The site on COP9 signalosome complex subunit 3 (csn3) from Dictyostelium discoideum posed a mixed chemical problem. Its helices and a short loop presented nonpolar side chains among lysines, so an antibody Fv had to cover greasy surface while accommodating charges that are costly to bury. All structures and binding effects here were computed, and none was measured experimentally.

Target sequence: AFKKYKKAIEAFKFVITAPASALSAITVEAYKKYLIVYLIQFGSVQHFPKCTPAVVQRNIKSHCKPYTEFVQSFSNGNINDIMNKASSGAEFFQKDSNWGLVKLSIKSTYRRNIKKLTQTFMTLSINDIAEKVSLPKAKAEQFVLKMIEEGEIFATINQKDGMVTFDECFE

Starting Fv: VH: EVQLVQSGAEVKKPGESLKISCKGSGYSFTDLWLGWVRQMPGKGLDWIGIIYPGDSDTYYSPSFQGQVTMSVDKSITTAYLQWNSLKASDTAMYYCARLDFGSFGYFDYWGQGTLVTVSS VL: DIQMTQSPSSLSASVGDRVTITCRASQGISSYLAWYQQKPEKAPKSLIYAASSLQSGVPSRFSGSGSGTDFTLTISSLQPEDFATYYCQQYQSYPETFGQGTKLEIK

Modelled complex:
Amino acid sequence: AFKKYKKAIEAFKFVITAPASALSAITVEAYKKYLIVYLIQFGSVQHFPKCTPAVVQRNIKSHCKPYTEFVQSFSNGNINDIMNKASSGAEFFQKDSNWGLVKLSIKSTYRRNIKKLTQTFMTLSINDIAEKVSLPKAKAEQFVLKMIEEGEIFATINQKDGMVTFDECFE
Amino acid sequence: EVQLVQSGAEVKKPGESLKISCKGSGYSFTDLWLGWVRQMPGKGLDWIGIIYPGDSDTYYSPSFQGQVTMSVDKSITTAYLQWNSLKASDTAMYYCARLDFGSFGYFDYWGQGTLVTVSS
Amino acid sequence: DIQMTQSPSSLSASVGDRVTITCRASQGISSYLAWYQQKPEKAPKSLIYAASSLQSGVPSRFSGSGSGTDFTLTISSLQPEDFATYYCQQYQSYPETFGQGTKLEIK
């Protein structure tokens, strides 16, 4: 199961929305983590929490360019673009000690995309799943098996033909 | 400054046990799969398998399943490849290598290799 | 298992030559193919991933192409440092497998 990040998001929101006359380093660091953790938790981008001070909104994007470009790439949904933005910002993310969160946000996107397939299709082969989420077959199977084991999806794999039948979970 | 530093060369006799190591640094060790690759003298590359240091999940090539054991000690960012009983045919160079994050399957950084020689 | 067959097994070429090395998979691997360069007594070095994407720091004279089962590594103008053994690797399915290698020698 994925970690719950809601408490962390509320803590970052608290820092970002605090009354301020100037942009602080603490606010910049909180915003960097907020962008990525929000993406992990909700699968969408929210650039500013409600009540973010105008001085923060006006000044913060220039300090967080690799982060805002990275999270913006998710709006198009193209995994290749997401990977390109992650790679181009990698040194910056590593220096900030945020590279692990960036990688987790990409991993959670694959899991989310696979879960969406279970809601759209009754049956798909592993090859079909792999094509639809842009993963090698080995990795797609690995994700599906892990997601079944963790109870994230409910499915049965026919070992003879590699067909995955998605089961509905009652309650 | 990603580095994978492997233990030194080994000379062993058939039947002996051996554990060679690969220490990772300059990246988050638990976030990327690590693999082992064998290269017999004058030969090509053989994929042994991969291990995820975060939870020790493993995938072995069928050719190596039951022949070697991969493990990690994440507290010291070190991976291991281990034999219970070496054979002369285990004589080879052994590389550890990190899987590239974006591709999920190819190796972007390699250790320097550990030469294992098994002879009577 | 997916077998990877490289051709030729070895070749000789001169500095400045254009060289092409091929790699064939026994079943479809989409574009999940990588190329490595290995010099004597050294670990392999990543050149290309996803069949055609150049790894950071790799000179632009290297290029890759292909999908499905037939793949090509091209070196457009050989340099002295390019004489090495080249391996392809599929990562579509486990176990991942390497080609047997192509040794590129100075003529």
């Amino acid at each position: 199961a994925f970690k719950k990040y809601k408490k962390a998001i509320e803590a970052f929101k608290f820092v970002i929305t605090a009354p301020a006359s100037a942009l602080s380093a603490i606010t910049v660091e909180a915003y960097k983590k907020y962008l990525i953790v929000y993406l992990i938790q909700f699968g969408s981008v929210q650039h500013f929490p409600k009540c973010t001070p105008a001085v923060v909104q006006r000044n913060i994007k220039s300090h967080c360019k690799p982060y805002t470009e990275f999270v913006q790439s998710f709006s198009n949904g193209n995994i290749n673009d997401i990977m390109n933005k992650a790679s181009s910002g990698a040194e910056f993310f590593q220096k900030d000690s945020n590279w692990g969160l960036v990688k987790l946000s990409i991993k959670s996107t694959y899991r989310r995309n696979i879960k969406k397939l279970t809601q759209t299709f009754m049956t798909l082969s592993i090859n079909d799943i792999a094509e639809k989420v842009s993963l090698p077959k080995a990795k797609a199977e690995q994700f599906v098996l892990k997601m079944i084991e963790e109870g994230e999806i409910f499915a049965t794999i026919n070992q003879k033909d590699g067909m995955v039948t998605f089961d509905e979970c009652f309650e | 400054e990603v580095q994978l530093v492997q233990s030194g060369a080994e000379v062993k006799k058939p039947g002996e046990s051996l554990k060679i190591s690969c220490k990772g640094s300059g990246y988050s060790f638990t976030d990327l799969w690590l693999g082992w690759v064998r290269q017999m003298p004058g030969k090509g590359l053989d994929w042994i398998g991969i291990i995820y240091p975060g939870d020790s999940d493993t995938y072995y090539s069928p050719s190596f399943q039951g022949q070697v054991t991969m493990s990690v000690d994440k507290s010291i960012t070190t991976a291991y490849l281990q034999w219970n009983s070496l054979k002369a045919s285990d004589t080879a160079m052994y590389y550890c290598a990190r899987l590239d994050f974006g591709s999920f399957g190819y190796f972007d950084y390699w250790g320097q290799g550990t030469l294992v020689t098994v002879s009577s | 298992d997916i077998q990877m067959t490289q051709s030729p097994s070895s070749l000789s070429a001169s500095v400045g030559d254009r060289v092409t090395i091929t790699c064939r998979a026994s079943q479809g691997i989409s574009s999940y193919l990588a190329w490595y360069q290995q010099k004597p007594e050294k670990a392999p070095k990543s050149l290309i991933y996803a069949a055609s994407s150049l790894q950071s720091g790799v000179p632009s004279r290297f290029s890759g192409s292909g999908s499905g089962t037939d793949f090509t590594l091209t070196i457009s103008s050989l340099q002295p440092e390019d004489f090495a053994t080249y391996y392809c690797q599929q990562y579509q399915s486990y176990p991942e497998t390497f080609g047997q290698g192509t040794k590129l020698e100075i003529k």

Residues are numbered sequentially along each chain.

Trial 1 made heavy-chain Ser103Ile in CDR-H3 of the starting design, where the serine only grazed target Pro136. Computed binding went down sharply. No reliable pose emerged, leaving the cause unclear, and the starting design remained the current lead.

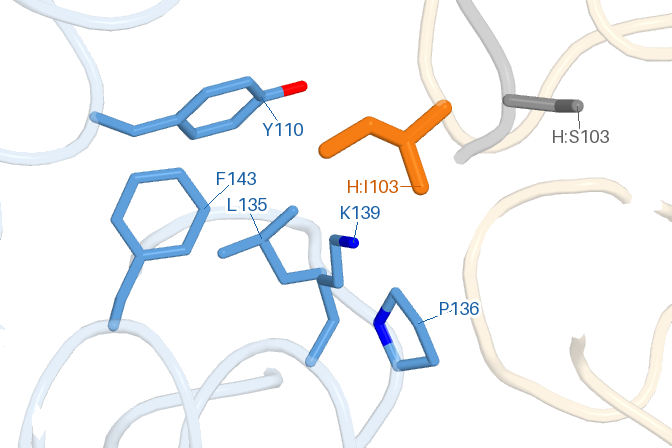
Heavy-chain Ser103Ile, with the old side chain gray, the new one orange, and target residues including Pro136 and Lys139 blue. The close-ups each come from a single predicted structure, whose polar contacts are dashed; a bond that most other predictions lack is treated as absent in the text.

Trial 2 tested heavy-chain Phe101Trp, at a CDR-H3 ring that rested against target Met83, Lys103 and Ile106. The variant ranked worse and was dropped. It could not be placed with confidence; perhaps the larger indole fitted this patch poorly.

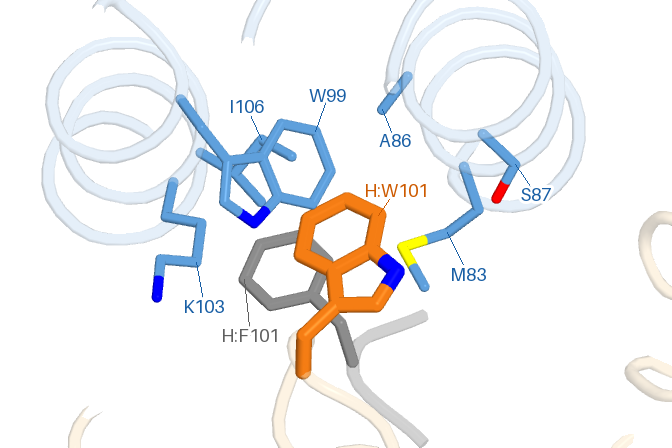
Heavy-chain Phe101Trp among target Met83, Trp99, Lys103 and Ile106.

Trial 3 returned to the serine beside target Pro136 with heavy-chain Ser103Asn. It probably ranked worse and was not kept. The asparagine's backbone hydrogen-bonded to target Lys139, and light-chain Ala50 and Ser53 reached target Asn80. However, heavy-chain Phe101 came away from target Lys103 and Ile106, which may have outweighed those gains.

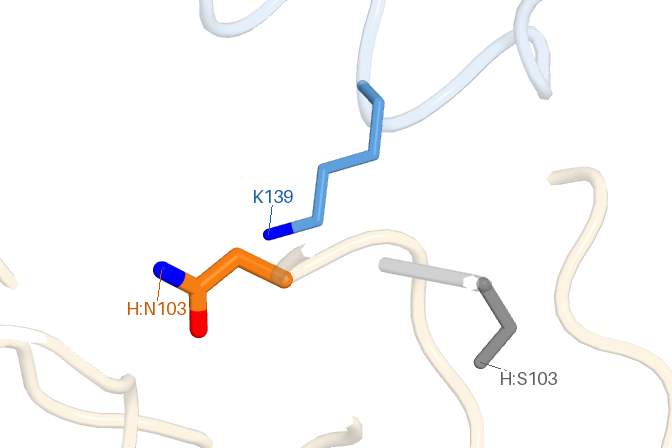
Heavy-chain Ser103Asn near target Lys139, with the old binder overlaid on the new pose.

Trial 4 replaced the same lightly engaged serine through heavy-chain Ser103Asp. The change was predicted to boost binding and entered the current lead. Aspartate made the backbone hydrogen bond to target Lys139 and took over a salt bridge to target Lys103 from heavy-chain Asp31, while heavy-chain Trp33 lost its packing against target Gln142. Since the similarly sized asparagine had not helped, negative charge near the lysines was the likely benefit.

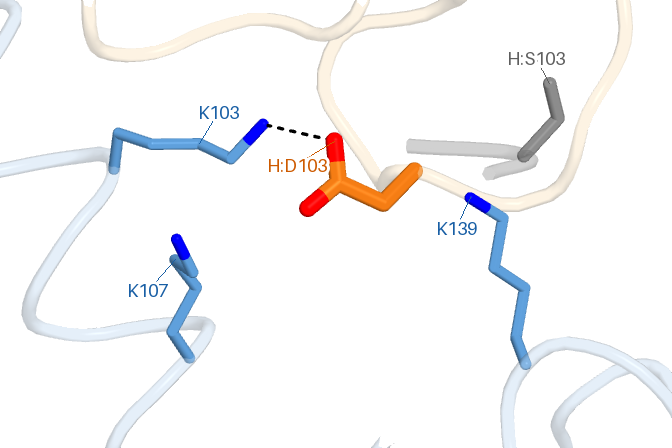
Heavy-chain Ser103Asp with target Lys103, Lys107 and Lys139, the old binder overlaid on the new pose.

Trial 5 introduced light-chain Tyr94Arg in CDR-L3. The tyrosine lay against target Ala138 and Gln142 and hydrogen-bonded to target Lys139 and Gln142. The change was expected to reduce affinity greatly, so tyrosine stayed. The model gave no dependable pose; losing the ring and bringing positive charge near a lysine could both have contributed.

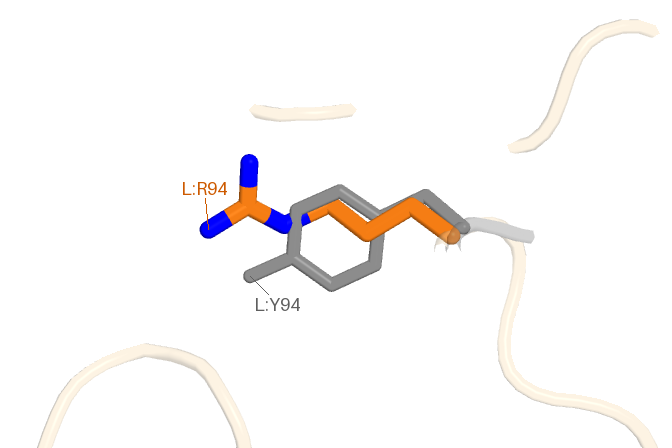
Light-chain Tyr94Arg, with the old binder overlaid on the new pose and no target residue near enough to draw.

Trial 6 combined heavy-chain Leu32Lys in CDR-H1 with heavy-chain Phe104His in CDR-H3. The leucine touched target Lys103, and the phenylalanine covered target Met83, Leu135 and Pro136. The pair ranked far worse and was discarded. Its binding geometry was uncertain. Repulsion between lysines and a polar ring on nonpolar surface were plausible causes, but could not be separated.

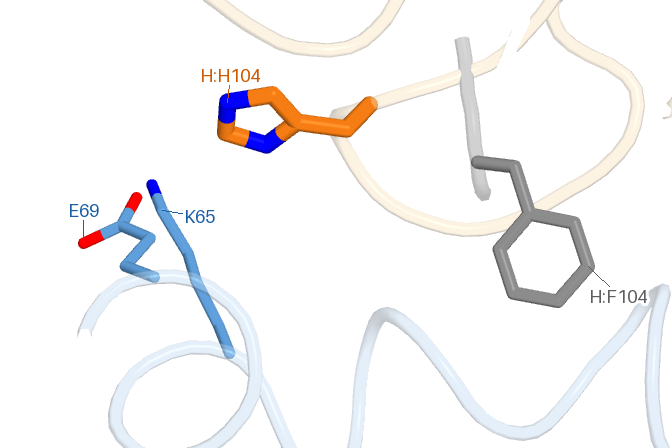
Heavy-chain Phe104His with target Lys65 and Glu69, the old binder overlaid on the new pose.

Trial 7 paired heavy-chain Trp33Asn in CDR-H1 with light-chain Gln92Glu in CDR-L3. The tryptophan brushed target Lys139 and Gln142. The glutamine made backbone-to-backbone hydrogen bonds with target Lys137 and Ala138, while its side chain leaned on Lys137 and bonded to that residue's backbone. Together the changes were predicted to diminish binding, and neither was kept. Asparagine skimmed target Lys139, and glutamate retained only the backbone pairing, possibly because a carboxylate cannot donate a hydrogen bond. Heavy-chain Asp103 also switched from target Lys103 to Lys139, and heavy-chain Tyr52 lost its bond to target Lys107.

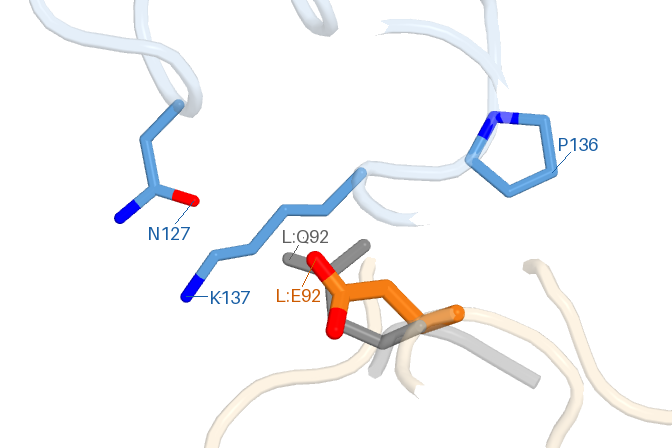
Light-chain Gln92Glu beside target Asn127, Pro136 and Lys137.

Trial 8 joined heavy-chain Phe101Ile to light-chain Gln92Tyr. In the current lead, the phenylalanine contacted target Met83, Ala86, Trp99, Lys103 and Ile106, and the glutamine held target Lys137 and Ala138. Computed binding hardly moved, and the lead stood. Isoleucine settled against target Ala86, Ser87 and Trp99, while tyrosine preserved the backbone pairing and hydrogen-bonded to target Asn127. Both changes may have been tolerated, or their effects may have cancelled.

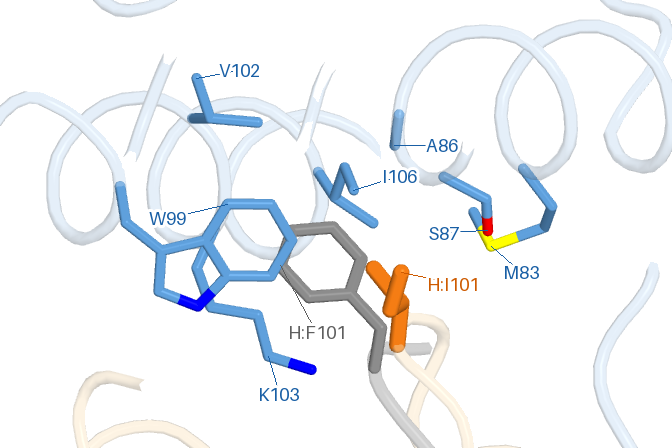
Heavy-chain Phe101Ile among target Ala86, Ser87, Trp99 and Lys103.

Trial 9 altered that same broadly packed ring alone, through heavy-chain Phe101Met. This was predicted to be very harmful and was set aside. No trustworthy pose resulted. Methionine's flexibility may have been costly where the stiffer phenylalanine and isoleucine had been accommodated.

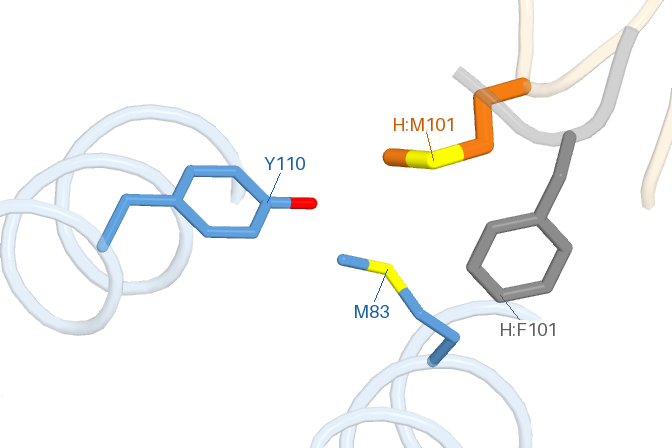
Heavy-chain Phe101Met with target Met83 and Tyr110, the old binder overlaid on the new pose.

Trial 10 brought together heavy-chain Gly102Phe and light-chain Gln92Asn. The CDR-H3 glycine scarcely reached target Met83 and Tyr110, and the glutamine still bonded to target Lys137 and Ala138. Computed binding went up, and both changes joined the current lead. The new ring nestled against target Met83, Ala86, Trp99 and Ile106, as heavy-chain Phe101 gave up the first two and met target Gln94. Asparagine kept the glutamine's hydrogen bonds without its packing. Filling the nonpolar patch was a plausible explanation, although neither change was tested alone.

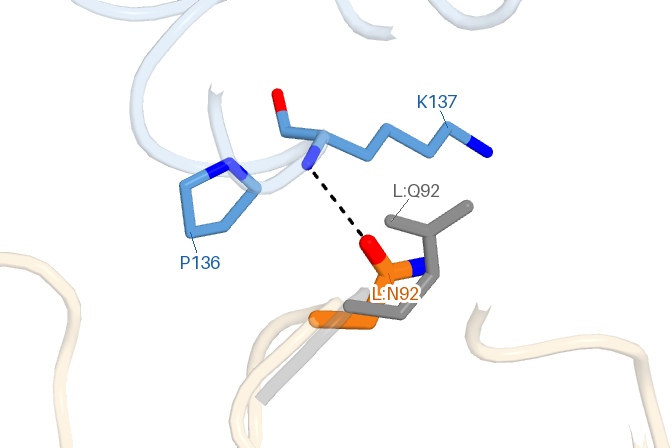
Light-chain Gln92Asn beside target Pro136 and Lys137.

Trial 11 examined heavy-chain Phe101Val, with the old ring now lying against target Gln94 and Trp99. The change was predicted to be harmless but offered no gain, so phenylalanine stayed. Valine touched target Trp99 and bonded to it through its own backbone. With heavy-chain Phe102 occupying the nonpolar patch, a large neighbour was perhaps unnecessary.

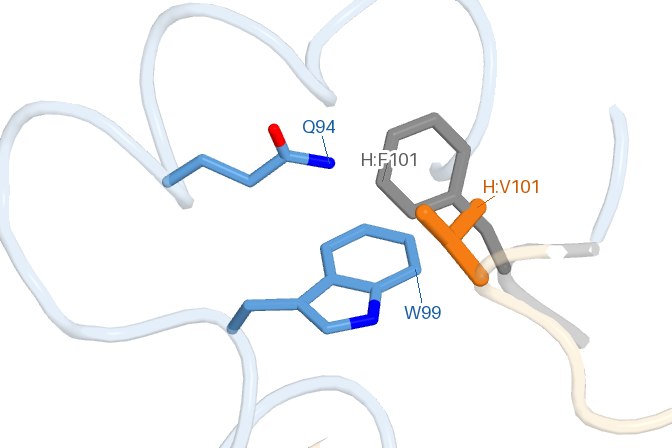
Heavy-chain Phe101Val next to target Gln94 and Trp99.

Trial 12 made heavy-chain Leu32Tyr and Phe104Tyr. The leucine had only glancing contact with target Trp99 and Lys103, whereas the phenylalanine covered target Met83, Leu135 and Pro136. The pair was expected to enhance affinity and was carried forward. Heavy-chain Tyr32 packed against and hydrogen-bonded to target Trp99. Heavy-chain Tyr104 kept the old packing and added a hydrogen bond to target Tyr110, and heavy-chain Asp57 gained a salt bridge to target Lys146. Any of these additions could have contributed.

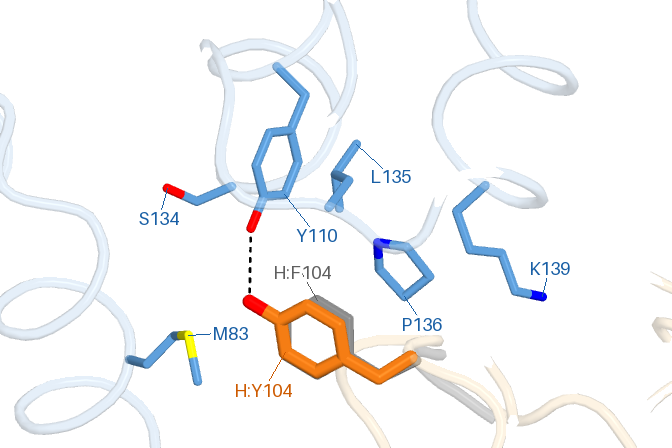
Heavy-chain Phe104Tyr among target Met83, Tyr110, Leu135 and Pro136.

Trial 13 applied heavy-chain Asp57Tyr to the CDR-H2 partner of target Lys146. It ranked slightly worse, and aspartate was retained. Tyrosine made only marginal contact with target Gln142, and heavy-chain Tyr59 lost its packing there. That loss or the missing salt bridge might have explained the small cost.

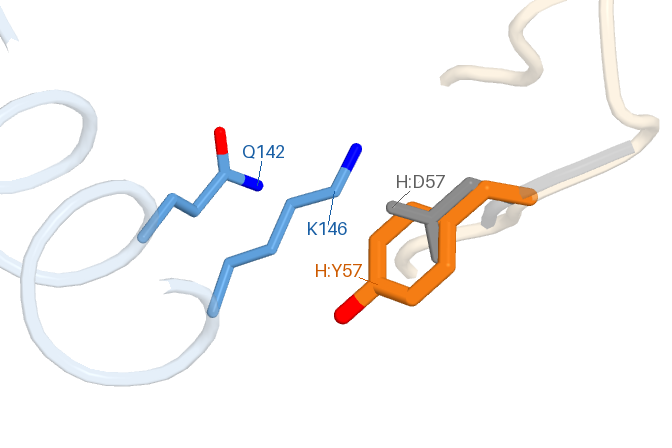
Heavy-chain Asp57Tyr near target Gln142 and Lys146.

Trial 14 combined heavy-chain Asp31Ile and Tyr104Met. The CDR-H1 aspartate hydrogen-bonded to the backbone of target Gly100 and, through its own backbone, to target Lys103. The tyrosine covered target Met83, Leu135 and Pro136 and bonded to target Tyr110. The pair was predicted to be slightly helpful and became part of the current lead. Isoleucine kept the backbone bond and leaned on target Trp99. Methionine held only target Leu135 and Pro136, and the heavy-chain Asp57 salt bridge disappeared. Added nonpolar contact may have narrowly offset these losses, though the changes were not separated.

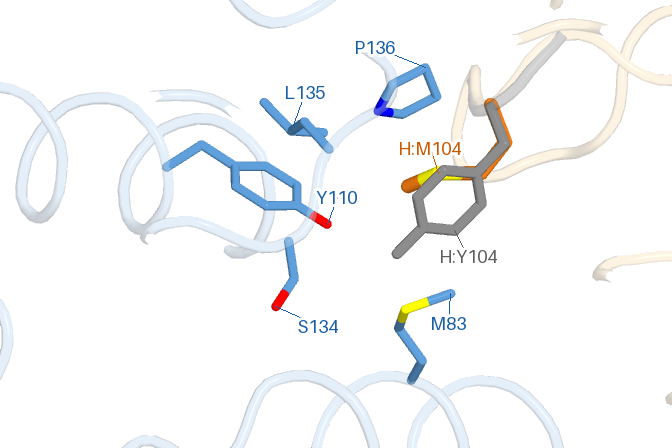
Heavy-chain Tyr104Met among target Met83, Tyr110, Leu135 and Pro136.

The trial 14 design was the best overall and ranked far better than the start. Relative to that start, it carried heavy-chain Asp31Ile, Leu32Tyr, Gly102Phe, Ser103Asp and Phe104Met, plus light-chain Gln92Asn, and its interface was predicted with confidence.

Final Fv: VH: EVQLVQSGAEVKKPGESLKISCKGSGYSFTIYWLGWVRQMPGKGLDWIGIIYPGDSDTYYSPSFQGQVTMSVDKSITTAYLQWNSLKASDTAMYYCARLDFFDMGYFDYWGQGTLVTVSS VL: DIQMTQSPSSLSASVGDRVTITCRASQGISSYLAWYQQKPEKAPKSLIYAASSLQSGVPSRFSGSGSGTDFTLTISSLQPEDFATYYCQQYNSYPETFGQGTKLEIK

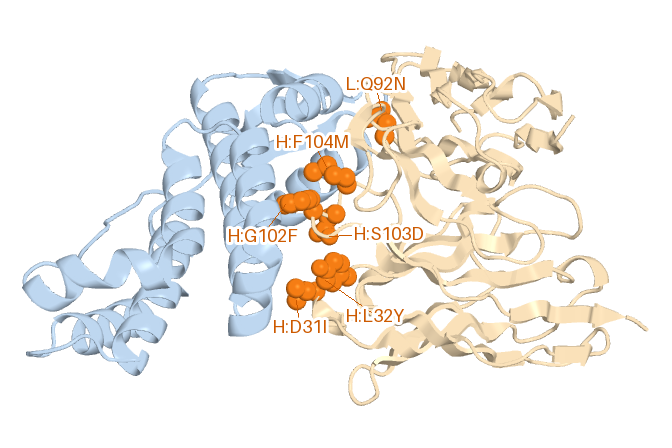
The whole final complex, with the target pale blue, the binder pale orange, and side chains that differ from the start as orange spheres.

The predictions favored a largely nonpolar CDR-H3 carrying a well-placed acid. Heavy-chain Phe102 covered target Met83, Ala86 and Ile106, while heavy-chain Asp103, the only change to help on its own, paired with target Lys103 and Lys107. Heavy-chain position 104 accepted phenylalanine, tyrosine or methionine against target Leu135 and Pro136, and heavy-chain Ile31, Tyr32 and Phe101 gathered around target Trp99.

In the favored designs, light-chain Tyr32 lay on the target loop, a neutral residue at light-chain position 92 paired with the backbone of target Lys137 and Ala138, and light-chain Tyr94 and heavy-chain Tyr59 met target Gln142. The predictions argued against arginine at light-chain 94, tryptophan or methionine at heavy-chain 101, and isoleucine or probably asparagine at heavy-chain 103. Heavy-chain Leu32Lys with Phe104His, and heavy-chain Trp33Asn with light-chain Gln92Glu, were disfavored as pairs. Overall, the modelled site preferred well-fitting nonpolar and aromatic side chains, with no added positive charge beside its lysines.